User: The target is an acyl carrier protein from Collimonas: MSAADTTTIRIRERVLSILADELAHPGEPLDVYVPISALGADSLDAIELTMEVESELKISFSDDEWFAADMTAMQIVERVVAKVNAV

The starting antibody Fv, numbered sequentially along its heavy (HC) and light (LC) chains: VH: QVQLVQSGAEVKKPGSSVKVSCKASGGNFNSYIIGWVRQAPGQGLEWVGSVRPARGKTNYARKFQGRVTITADKSSNIAYMELTSLRFEDTAVYYCARGLSESEGPSLRSTLQDFAVWGQGTTVTVSS VL: QSALTQPPSASGSPGQSVTISCTGTYNDIGRYDYVSWYQQHAGKVPKLMIFEVSKRPSGVPDRFSGSKSGNTASLTVSGLQAEDEADYYCSSPGSRATIRVFGGGTKLTVL

Predicted structure:
Amino acid sequence: MSAADTTTIRIRERVLSILADELAHPGEPLDVYVPISALGADSLDAIELTMEVESELKISFSDDEWFAADMTAMQIVERVVAKVNAV
Amino acid sequence: QVQLVQSGAEVKKPGSSVKVSCKASGGNFNSYIIGWVRQAPGQGLEWVGSVRPARGKTNYARKFQGRVTITADKSSNIAYMELTSLRFEDTAVYYCARGLSESEGPSLRSTLQDFAVWGQGTTVTVSS
Amino acid sequence: QSALTQPPSASGSPGQSVTISCTGTYNDIGRYDYVSWYQQHAGKVPKLMIFEVSKRPSGVPDRFSGSKSGNTASLTVSGLQAEDEADYYCSSPGSRATIRVFGGGTKLTVL
Repeated sequence: MSAADTTTIRIRERVLSILADELAHPGEPLDVYVPISALGADSLDAIELTMEVESELKISFSDDEWFAADMTAMQIVERVVAKVNAV
Repeated sequence: QVQLVQSGAEVKKPGSSVKVSCKASGGNFNSYIIGWVRQAPGQGLEWVGSVRPARGKTNYARKFQGRVTITADKSSNIAYMELTSLRFEDTAVYYCARGLSESEGPSLRSTLQDFAVWGQGTTVTVSS
Repeated sequence: QSALTQPPSASGSPGQSVTISCTGTYNDIGRYDYVSWYQQHAGKVPKLMIFEVSKRPSGVPDRFSGSKSGNTASLTVSGLQAEDEADYYCSSPGSRATIRVFGGGTKLTVL
């Protein structure tokens, strides 16, 4: 496993941990295939999650890259990984 | 139009606690953030923390971490700030403030960070 | 979290322009385009005058303008009027994007 693959796995784990802390019930796995709105998130939650990821990973998203409530956790992870790999 | 009405002035002894309330009226409590900002006599504004009423998510300034608890009761539209282990330097006016709502203009992060409507302030005096 | 530095005072005559600076670091003002400015008259509650560096809330006159260059944000009050005499505070996200910090404030005097 390359150093780049290890870094990507760690980013995915950190992002999923952030999402699970906000959206998952204790003792239940986070459903990564439904929109976060189906998990009870609203547009303000999506905005705050974007800001939390920016802070945690020391990255900055342009306005068109911000998370939305109709995104799945998997789509959010993919966007973050793509952002980190482009930087 | 959302209005914020705060509880009355408090006089407290060092080492005690204070809990200030902030009732929102005329708007959707779940659509914005409630922030708390204090101002000591003759001093500037100092951010204490915030709560998102819809989910109860809080953020606190590092200075207050461990002494402050900010909550919201979305059924009554009341937010609370409790500050414990009071010191003389906690003497200040404590303001609650509502963030910008999405209906008030386009904003990404501004809905969580910019305070468009302010309560009248609650004076907390810590005196022996 | 970082402190934002403002001059403690500023002054101008009616009709003139006055600029108030707010200097931070890359990790707050430099990194984020979310500088805001608040006006506070003596004995009154603060009022949001500028958000997102340069945007005005409804009801704020266009003689209040904001800008940013590097780690320094600026509030410019043109066509200065007596009622502009107040304290002005800048604000920005802190070292964590979810926290907020204020500058120390600038007392604007209209001569």

All structures and effects here come from comparing computed models, not from measurement.

What happens with HC Arg55 to Tyr, HC Glu102 to Asp, LC Tyr32 to Phe and LC Arg96 to His?

Expert: This mutant is predicted to destabilize the complex severely, and no reliable pose emerges. HC Arg55 loses its salt bridges to target Glu22 and Asp45, while the other three residues had little or no contact. With four mutations together, the cause is uncertain. The start remains the reference.

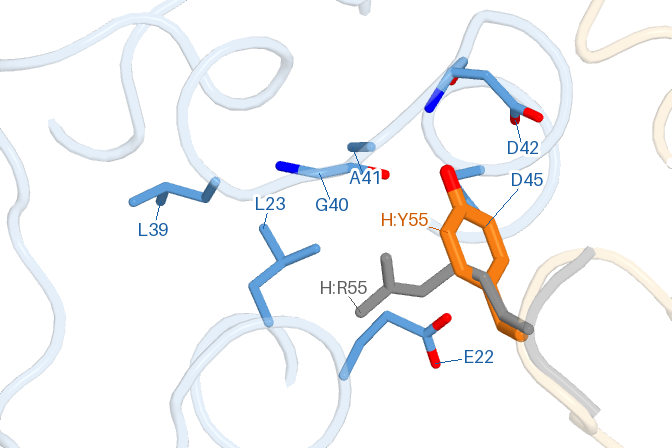
HC Arg55 to Tyr, overlaid on the earlier pose near target Glu22 and Asp45, with the old side chain gray, the new orange and the target blue. Dashes in these pictures mark polar contacts in a single prediction; the discussion ignores those that don't recur across predictions.

User: What about HC Pro53 to Val, Arg55 to Ser, Gly105 to Ala and Thr111 to Leu?

Expert: The modelled interface improves, and this becomes the reference. HC Ser55 gives up the arginine's salt bridges, but the pose shifts: HC Lys57 pairs with target Asp45, LC Arg31 pairs with target Glu52, and HC Ile33 meets target Leu44. HC Leu111 rests against target Ile47, a hydrophobic match that threonine only grazed. HC Val53 and Ala105 make no lasting contact. No single mutation can take the credit.

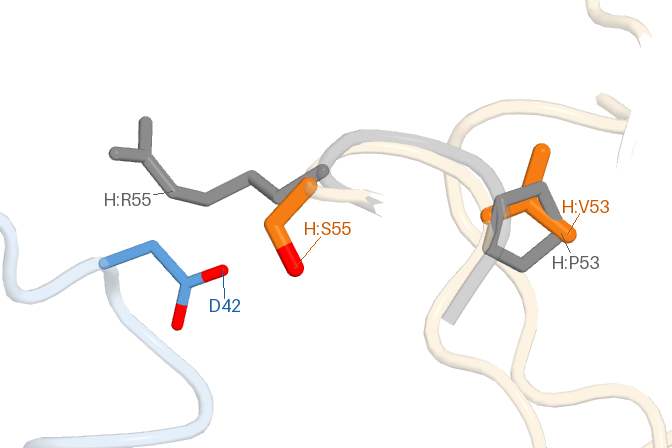
HC Arg55 to Ser and Pro53 to Val near target Asp42, with the old binder overlaid on the new pose.

User: And LC Tyr32 to Phe alone?

Expert: The modelled interface is essentially unchanged, so the reference keeps tyrosine. The hydrogen bond to target Glu52 goes, but the ring still lies against target Met51, Glu52 and Ser55, suggesting that the hydroxyl adds little here.

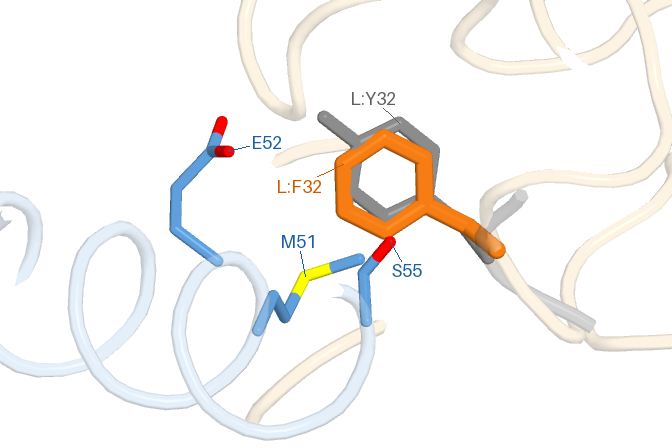
LC Tyr32 to Phe beside target Met51, Glu52 and Ser55.

User: What does HC Ser55 to Val do?

Expert: It is predicted to destabilize the complex greatly and is dropped. Both residues only brush target Asp42. Elsewhere, LC Arg96 loses its salt bridge to target Glu52, while LC Tyr34 gains contacts. A branched, nonpolar group may suit this acidic spot poorly, but the contacts do not explain so large an effect.

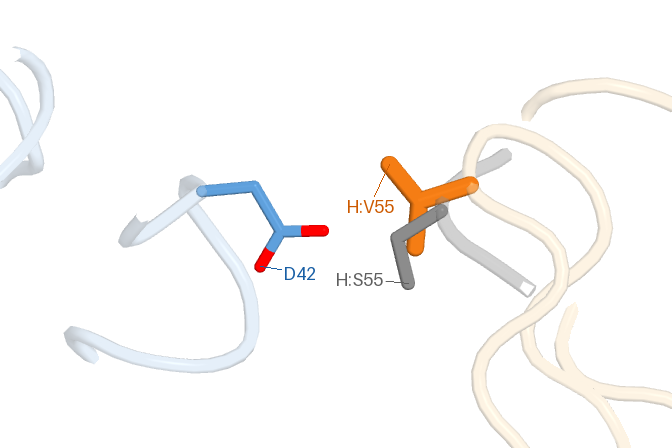
HC Ser55 to Val near target Asp42.

User: How about LC Ala97 to Val?

Expert: This is predicted to stabilize the complex, giving a new reference. Valine keeps the backbone hydrogen bond to target Glu52 and extends the packing from target Met51 to Glu48 and Glu52. Its extra methyl groups probably fill space along this helix. HC Leu112 also gains contact with target Met51.

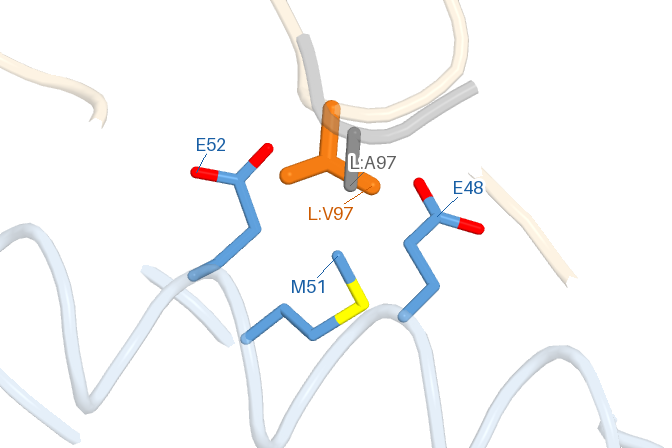
LC Ala97 to Val beside target Glu48, Met51 and Glu52.

User: What about HC Gln113 to Asn with LC Arg31 to Leu, Tyr34 to Gly and Thr98 to Ile?

Expert: The modelled interface deteriorates sharply, leaving no dependable pose, and the reference stands. LC Arg31 had formed salt bridges with target Glu52 and Glu56, and LC Tyr34 had covered target Met51 and hydrogen-bonded to Glu54. Losing that charge and that ring is a plausible cause, though neither is isolated.

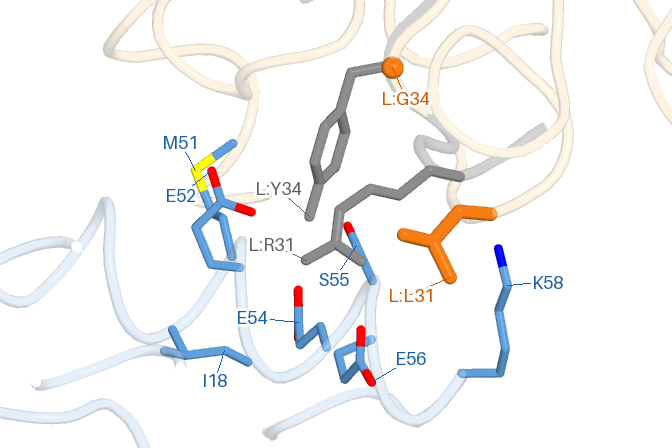
LC Arg31 to Leu and Tyr34 to Gly, overlaid on the earlier pose near target Met51, Glu52, Glu54 and Glu56.

User: And HC Leu108 to Arg?

Expert: The mutation is predicted to destabilize the complex and is not kept. Leucine sits against target Ile47 and Trp66. Arginine retains Trp66 and bonds to the backbone of target Phe67, but loses Ile47, while neighbouring HC Arg109 loses contacts with target Met51, Ser60 and Phe61. This hydrophobic patch seems ill suited to a charge.

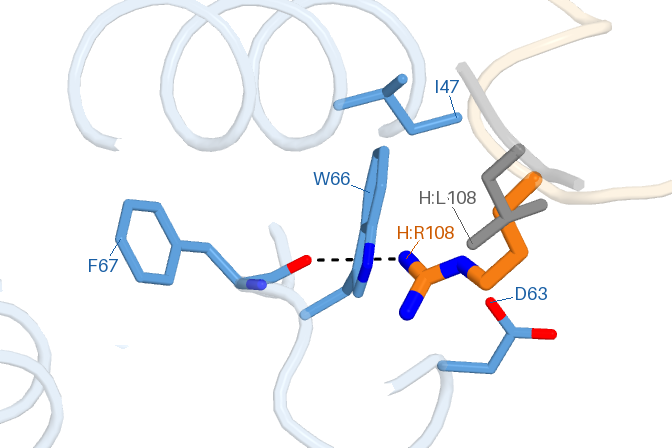
HC Leu108 to Arg near target Ile47, Trp66 and Phe67.

User: What follows from LC Arg96 to Gly?

Expert: The modelled interface deteriorates, so arginine stays. It forms salt bridges with target Glu22 and Glu48, whereas glycine only skims target Glu52. Lost charge pairing is the likely reason, perhaps along with a more flexible loop.

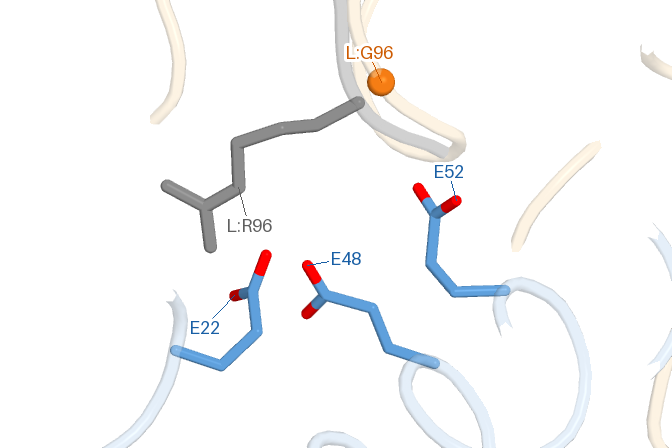
LC Arg96 to Gly near target Glu22, Glu48 and Glu52.

User: What about HC Ser55 to Arg and Gln113 to Ala, with LC Tyr32 to Phe and Ile99 to Val?

Expert: Together they are predicted to destabilize the complex heavily, and none is kept. HC Arg55 regains target Asp45, but the pose shifts and HC Lys57 trades Asp45 for target Glu22 and Glu48. HC Ile33 leaves target Leu44, and LC Phe32 loses target Glu52. The two basic residues may compete for one aspartate, although the other mutations could contribute.

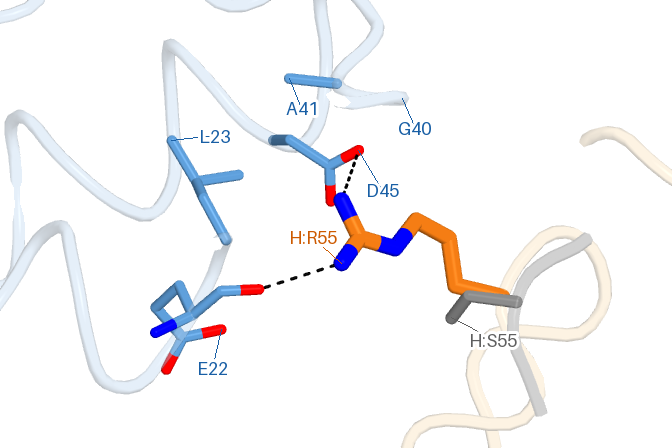
HC Ser55 to Arg near target Glu22 and Asp45, with the old binder overlaid on the new pose.

User: And HC Gln113 to Thr?

Expert: The modelled interface improves, making this the reference. Either residue only grazes target Met51, so direct contacts do not explain the gain. LC Tyr34 picks up a hydrogen bond to target Ser55 and HC Lys57 loses one to the target Gly40 backbone, suggesting an indirect adjustment.

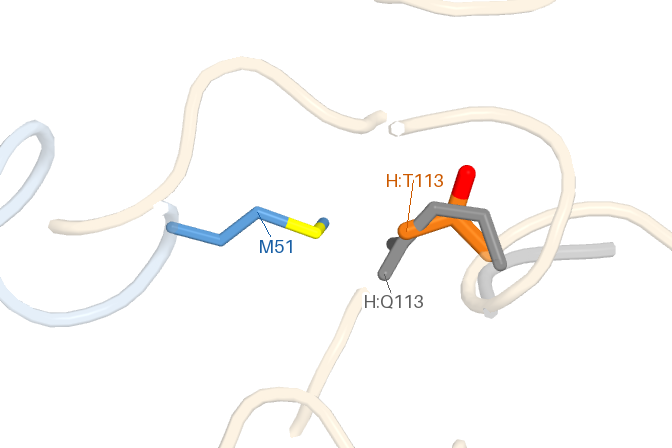
HC Gln113 to Thr near target Met51.

User: What does HC Leu108 to Arg do in this background?

Expert: It is predicted to destabilize the complex strongly, and leucine stays. Arginine now touches both target Ile47 and Trp66, so losing Ile47 cannot be the general explanation. In both backgrounds, HC Arg109 loses its hydrogen bond to the target Phe61 backbone, hinting that an adjacent arginine disturbs it. Here LC Tyr34 also loses bonds to target Met51 and Ser55.

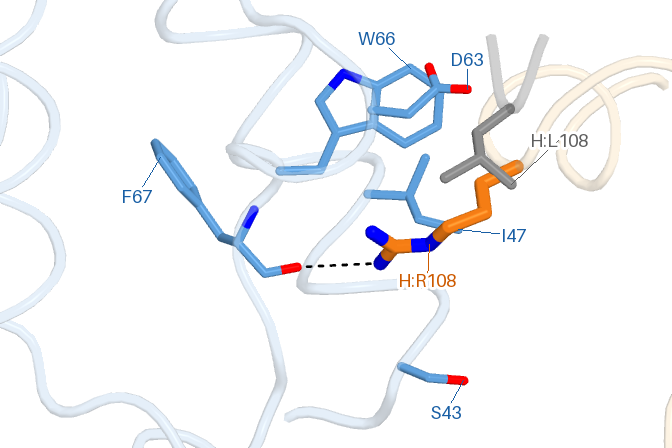
HC Leu108 to Arg beside target Ile47 and Trp66.

User: How about HC Leu112 to Met with LC Gly30 to Leu, Tyr32 to Asp and Tyr34 to Phe?

Expert: The modelled interface deteriorates drastically, with no credible pose, so the reference holds. LC Asp32 puts a negative charge where tyrosine met target Glu52, and LC Phe34 lacks the hydroxyl for bonding to target Met51, Glu54 and Ser55. Either could hurt, as could altering HC Leu112's packing or LC Gly30, whose backbone bonded to target Lys58.

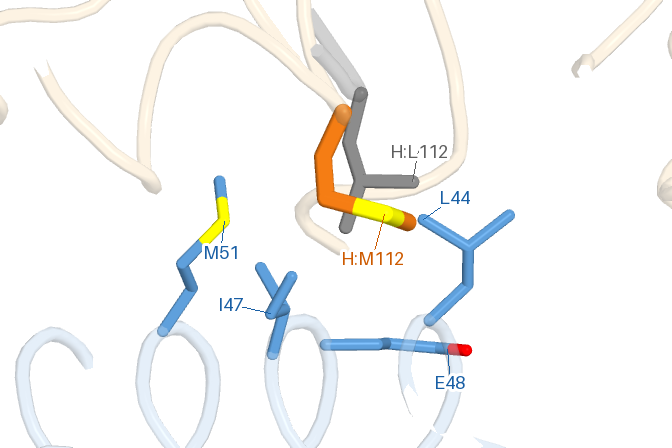
HC Leu112 to Met, overlaid on the earlier pose near target Ile47, Glu48 and Met51.

User: And HC Arg52 to Thr and Arg109 to Lys, with LC Arg96 to Thr and Val97 to Ile?

Expert: This set is predicted to destabilize the complex profoundly, yields no trustworthy pose and is discarded. HC Arg52 had paired with target Asp42, Asp45 and Glu48, HC Arg109 with target Glu54, and LC Arg96 with target Glu22. Only the lysine retains a positive charge, so weaker pairing with this acidic surface is a reasonable guess.

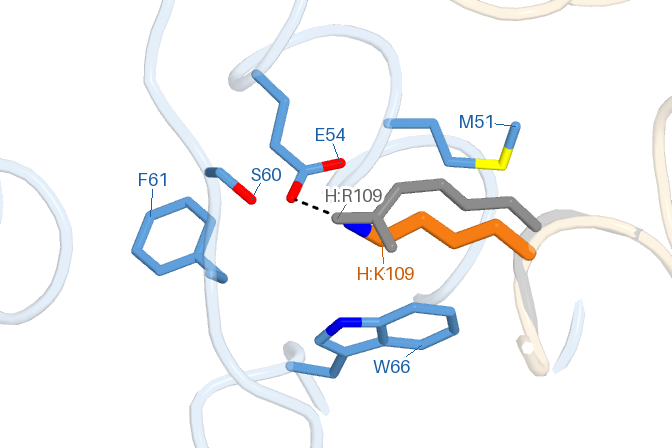
HC Arg109 to Lys, overlaid on the earlier pose near target Met51, Glu54, Phe61 and Trp66.

User: What about HC Ile33 to Leu, Leu108 to Met, Leu112 to Gly and Thr113 to Ser?

Expert: The modelled interface deteriorates badly, and the reference is retained. HC Gly112 has no side chain to cover target Ile47, Glu48 and Met51, HC Leu33 misses target Leu44, and HC Met108 loses target Trp66. The pose shifts, and HC Arg109 lets go of target Met51 and Glu54. Their combined loss of hydrophobic packing probably matters.

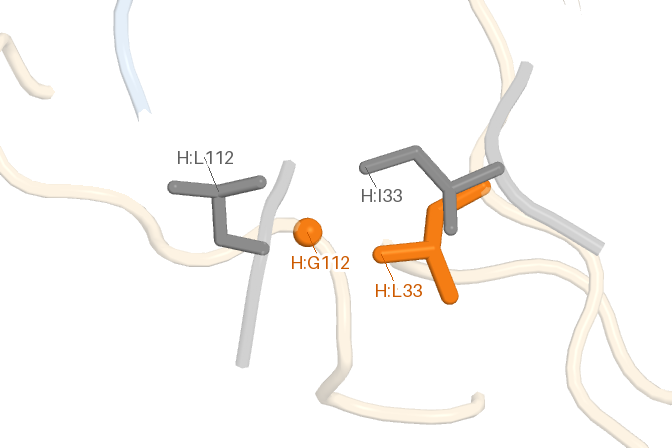
HC Leu112 to Gly and Ile33 to Leu, with the old binder overlaid on the new pose and no target residue near enough to draw.

User: And LC Thr98 to Ser?

Expert: Predicted stability stays about level, and threonine is retained. Packing against target Glu48 gives way to a hydrogen bond with it, while HC Arg52 loses its salt bridge to target Asp42. Either small hydroxyl side chain appears acceptable.

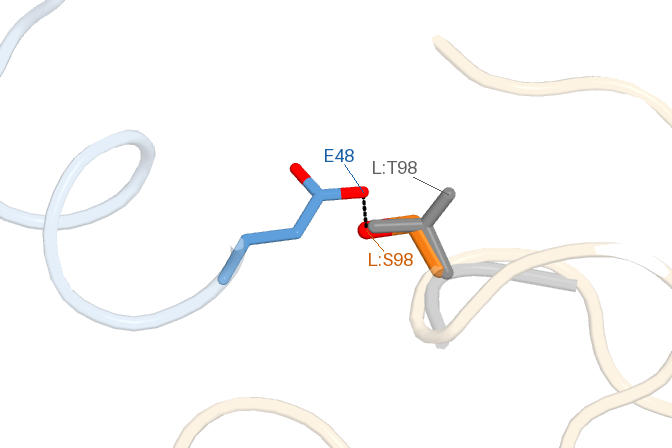
LC Thr98 to Ser beside target Glu48.

User: What does HC Arg109 to Thr do?

Expert: It is predicted to destabilize the complex substantially and is not adopted. Arginine lies along target Met51 and Trp66, pairs with Glu54 and bonds to the Phe61 backbone. Short, neutral threonine only brushes target Ile47 and Trp66. The pose shifts, and HC Ile33 and Leu112 lose packing too, suggesting that this arginine anchors the interface.

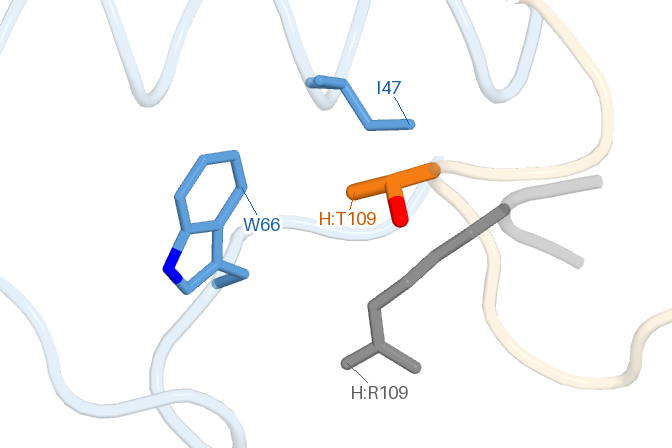
HC Arg109 to Thr near target Ile47 and Trp66, with the old binder overlaid on the new pose.

User: How about HC Glu102 to Trp, Leu108 to Met and Leu112 to Phe, with LC Arg96 to Tyr?

Expert: The modelled interface deteriorates steeply, leaving the reference in place. HC Trp102 finds no steady contact, and HC Met108 keeps leucine's partners. HC Phe112 reaches target Leu44 as HC Ile33 loses it, possibly through crowding. LC Tyr96 touches target Glu22 but cannot form a salt bridge. The individual effects cannot be separated.

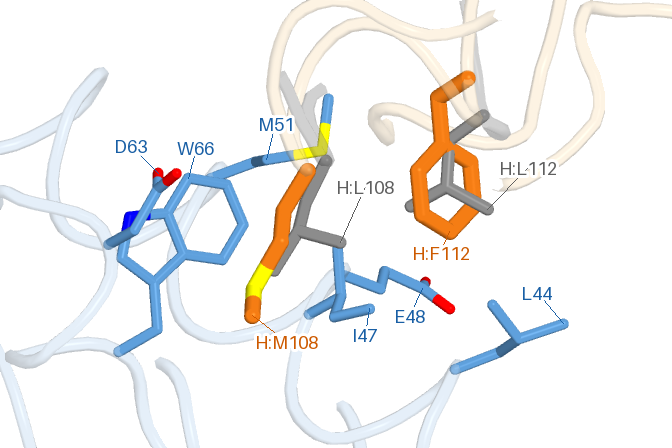
HC Leu112 to Phe and Leu108 to Met near target Leu44, Ile47, Met51 and Trp66.

User: Which design comes out best, and what does this target want?

Expert: The best carries HC Val53, Ser55, Ala105, Leu111 and Thr113 with LC Val97. Its modelled interface is confident and greatly improved over the start: VH: QVQLVQSGAEVKKPGSSVKVSCKASGGNFNSYIIGWVRQAPGQGLEWVGSVRVASGKTNYARKFQGRVTITADKSSNIAYMELTSLRFEDTAVYYCARGLSESEAPSLRSLLTDFAVWGQGTTVTVSS VL: QSALTQPPSASGSPGQSVTISCTGTYNDIGRYDYVSWYQQHAGKVPKLMIFEVSKRPSGVPDRFSGSKSGNTASLTVSGLQAEDEADYYCSSPGSRVTIRVFGGGTKLTVL

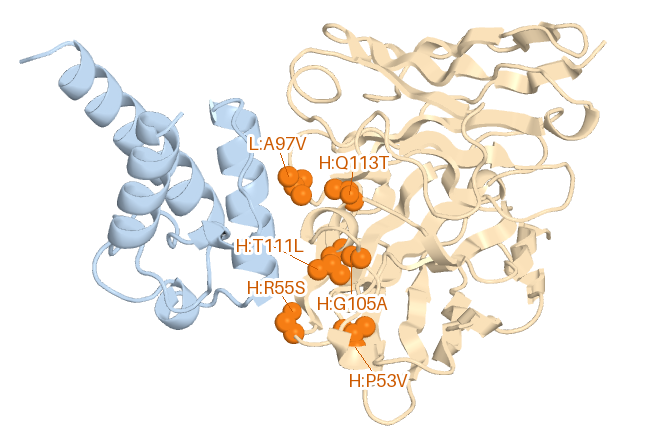
The final complex, with the target pale blue, the binder pale orange and side chains that differ from the start as orange spheres.

The predictions favor aliphatic side chains over the target's Leu44, Ile47, Met51 and Trp66, supplied by HC Ile33, Leu108 and Leu112 and LC Val97. Around that patch they favor positive charges: HC Arg52 and Lys57 at target Asp45, LC Arg31 at target Glu52 and Glu56, LC Arg96 at target Glu22, and HC Arg109, which both packs and pairs with target Glu54. Single mutations support LC Val97, LC Arg96, HC Leu108 and HC Arg109; the other roles rest on contacts and combined mutants.

They also favor serine over valine at HC 55 and threonine over glutamine at HC 113. LC 32 accepts either aromatic ring tried, LC 98 accepts serine or threonine, and LC Tyr34 supplies hydrogen bonds along the target helix. The changes to avoid are arginine at HC 108, short neutral replacements for HC Arg109 or LC Arg96, and probably any thinning of the central hydrophobic packing.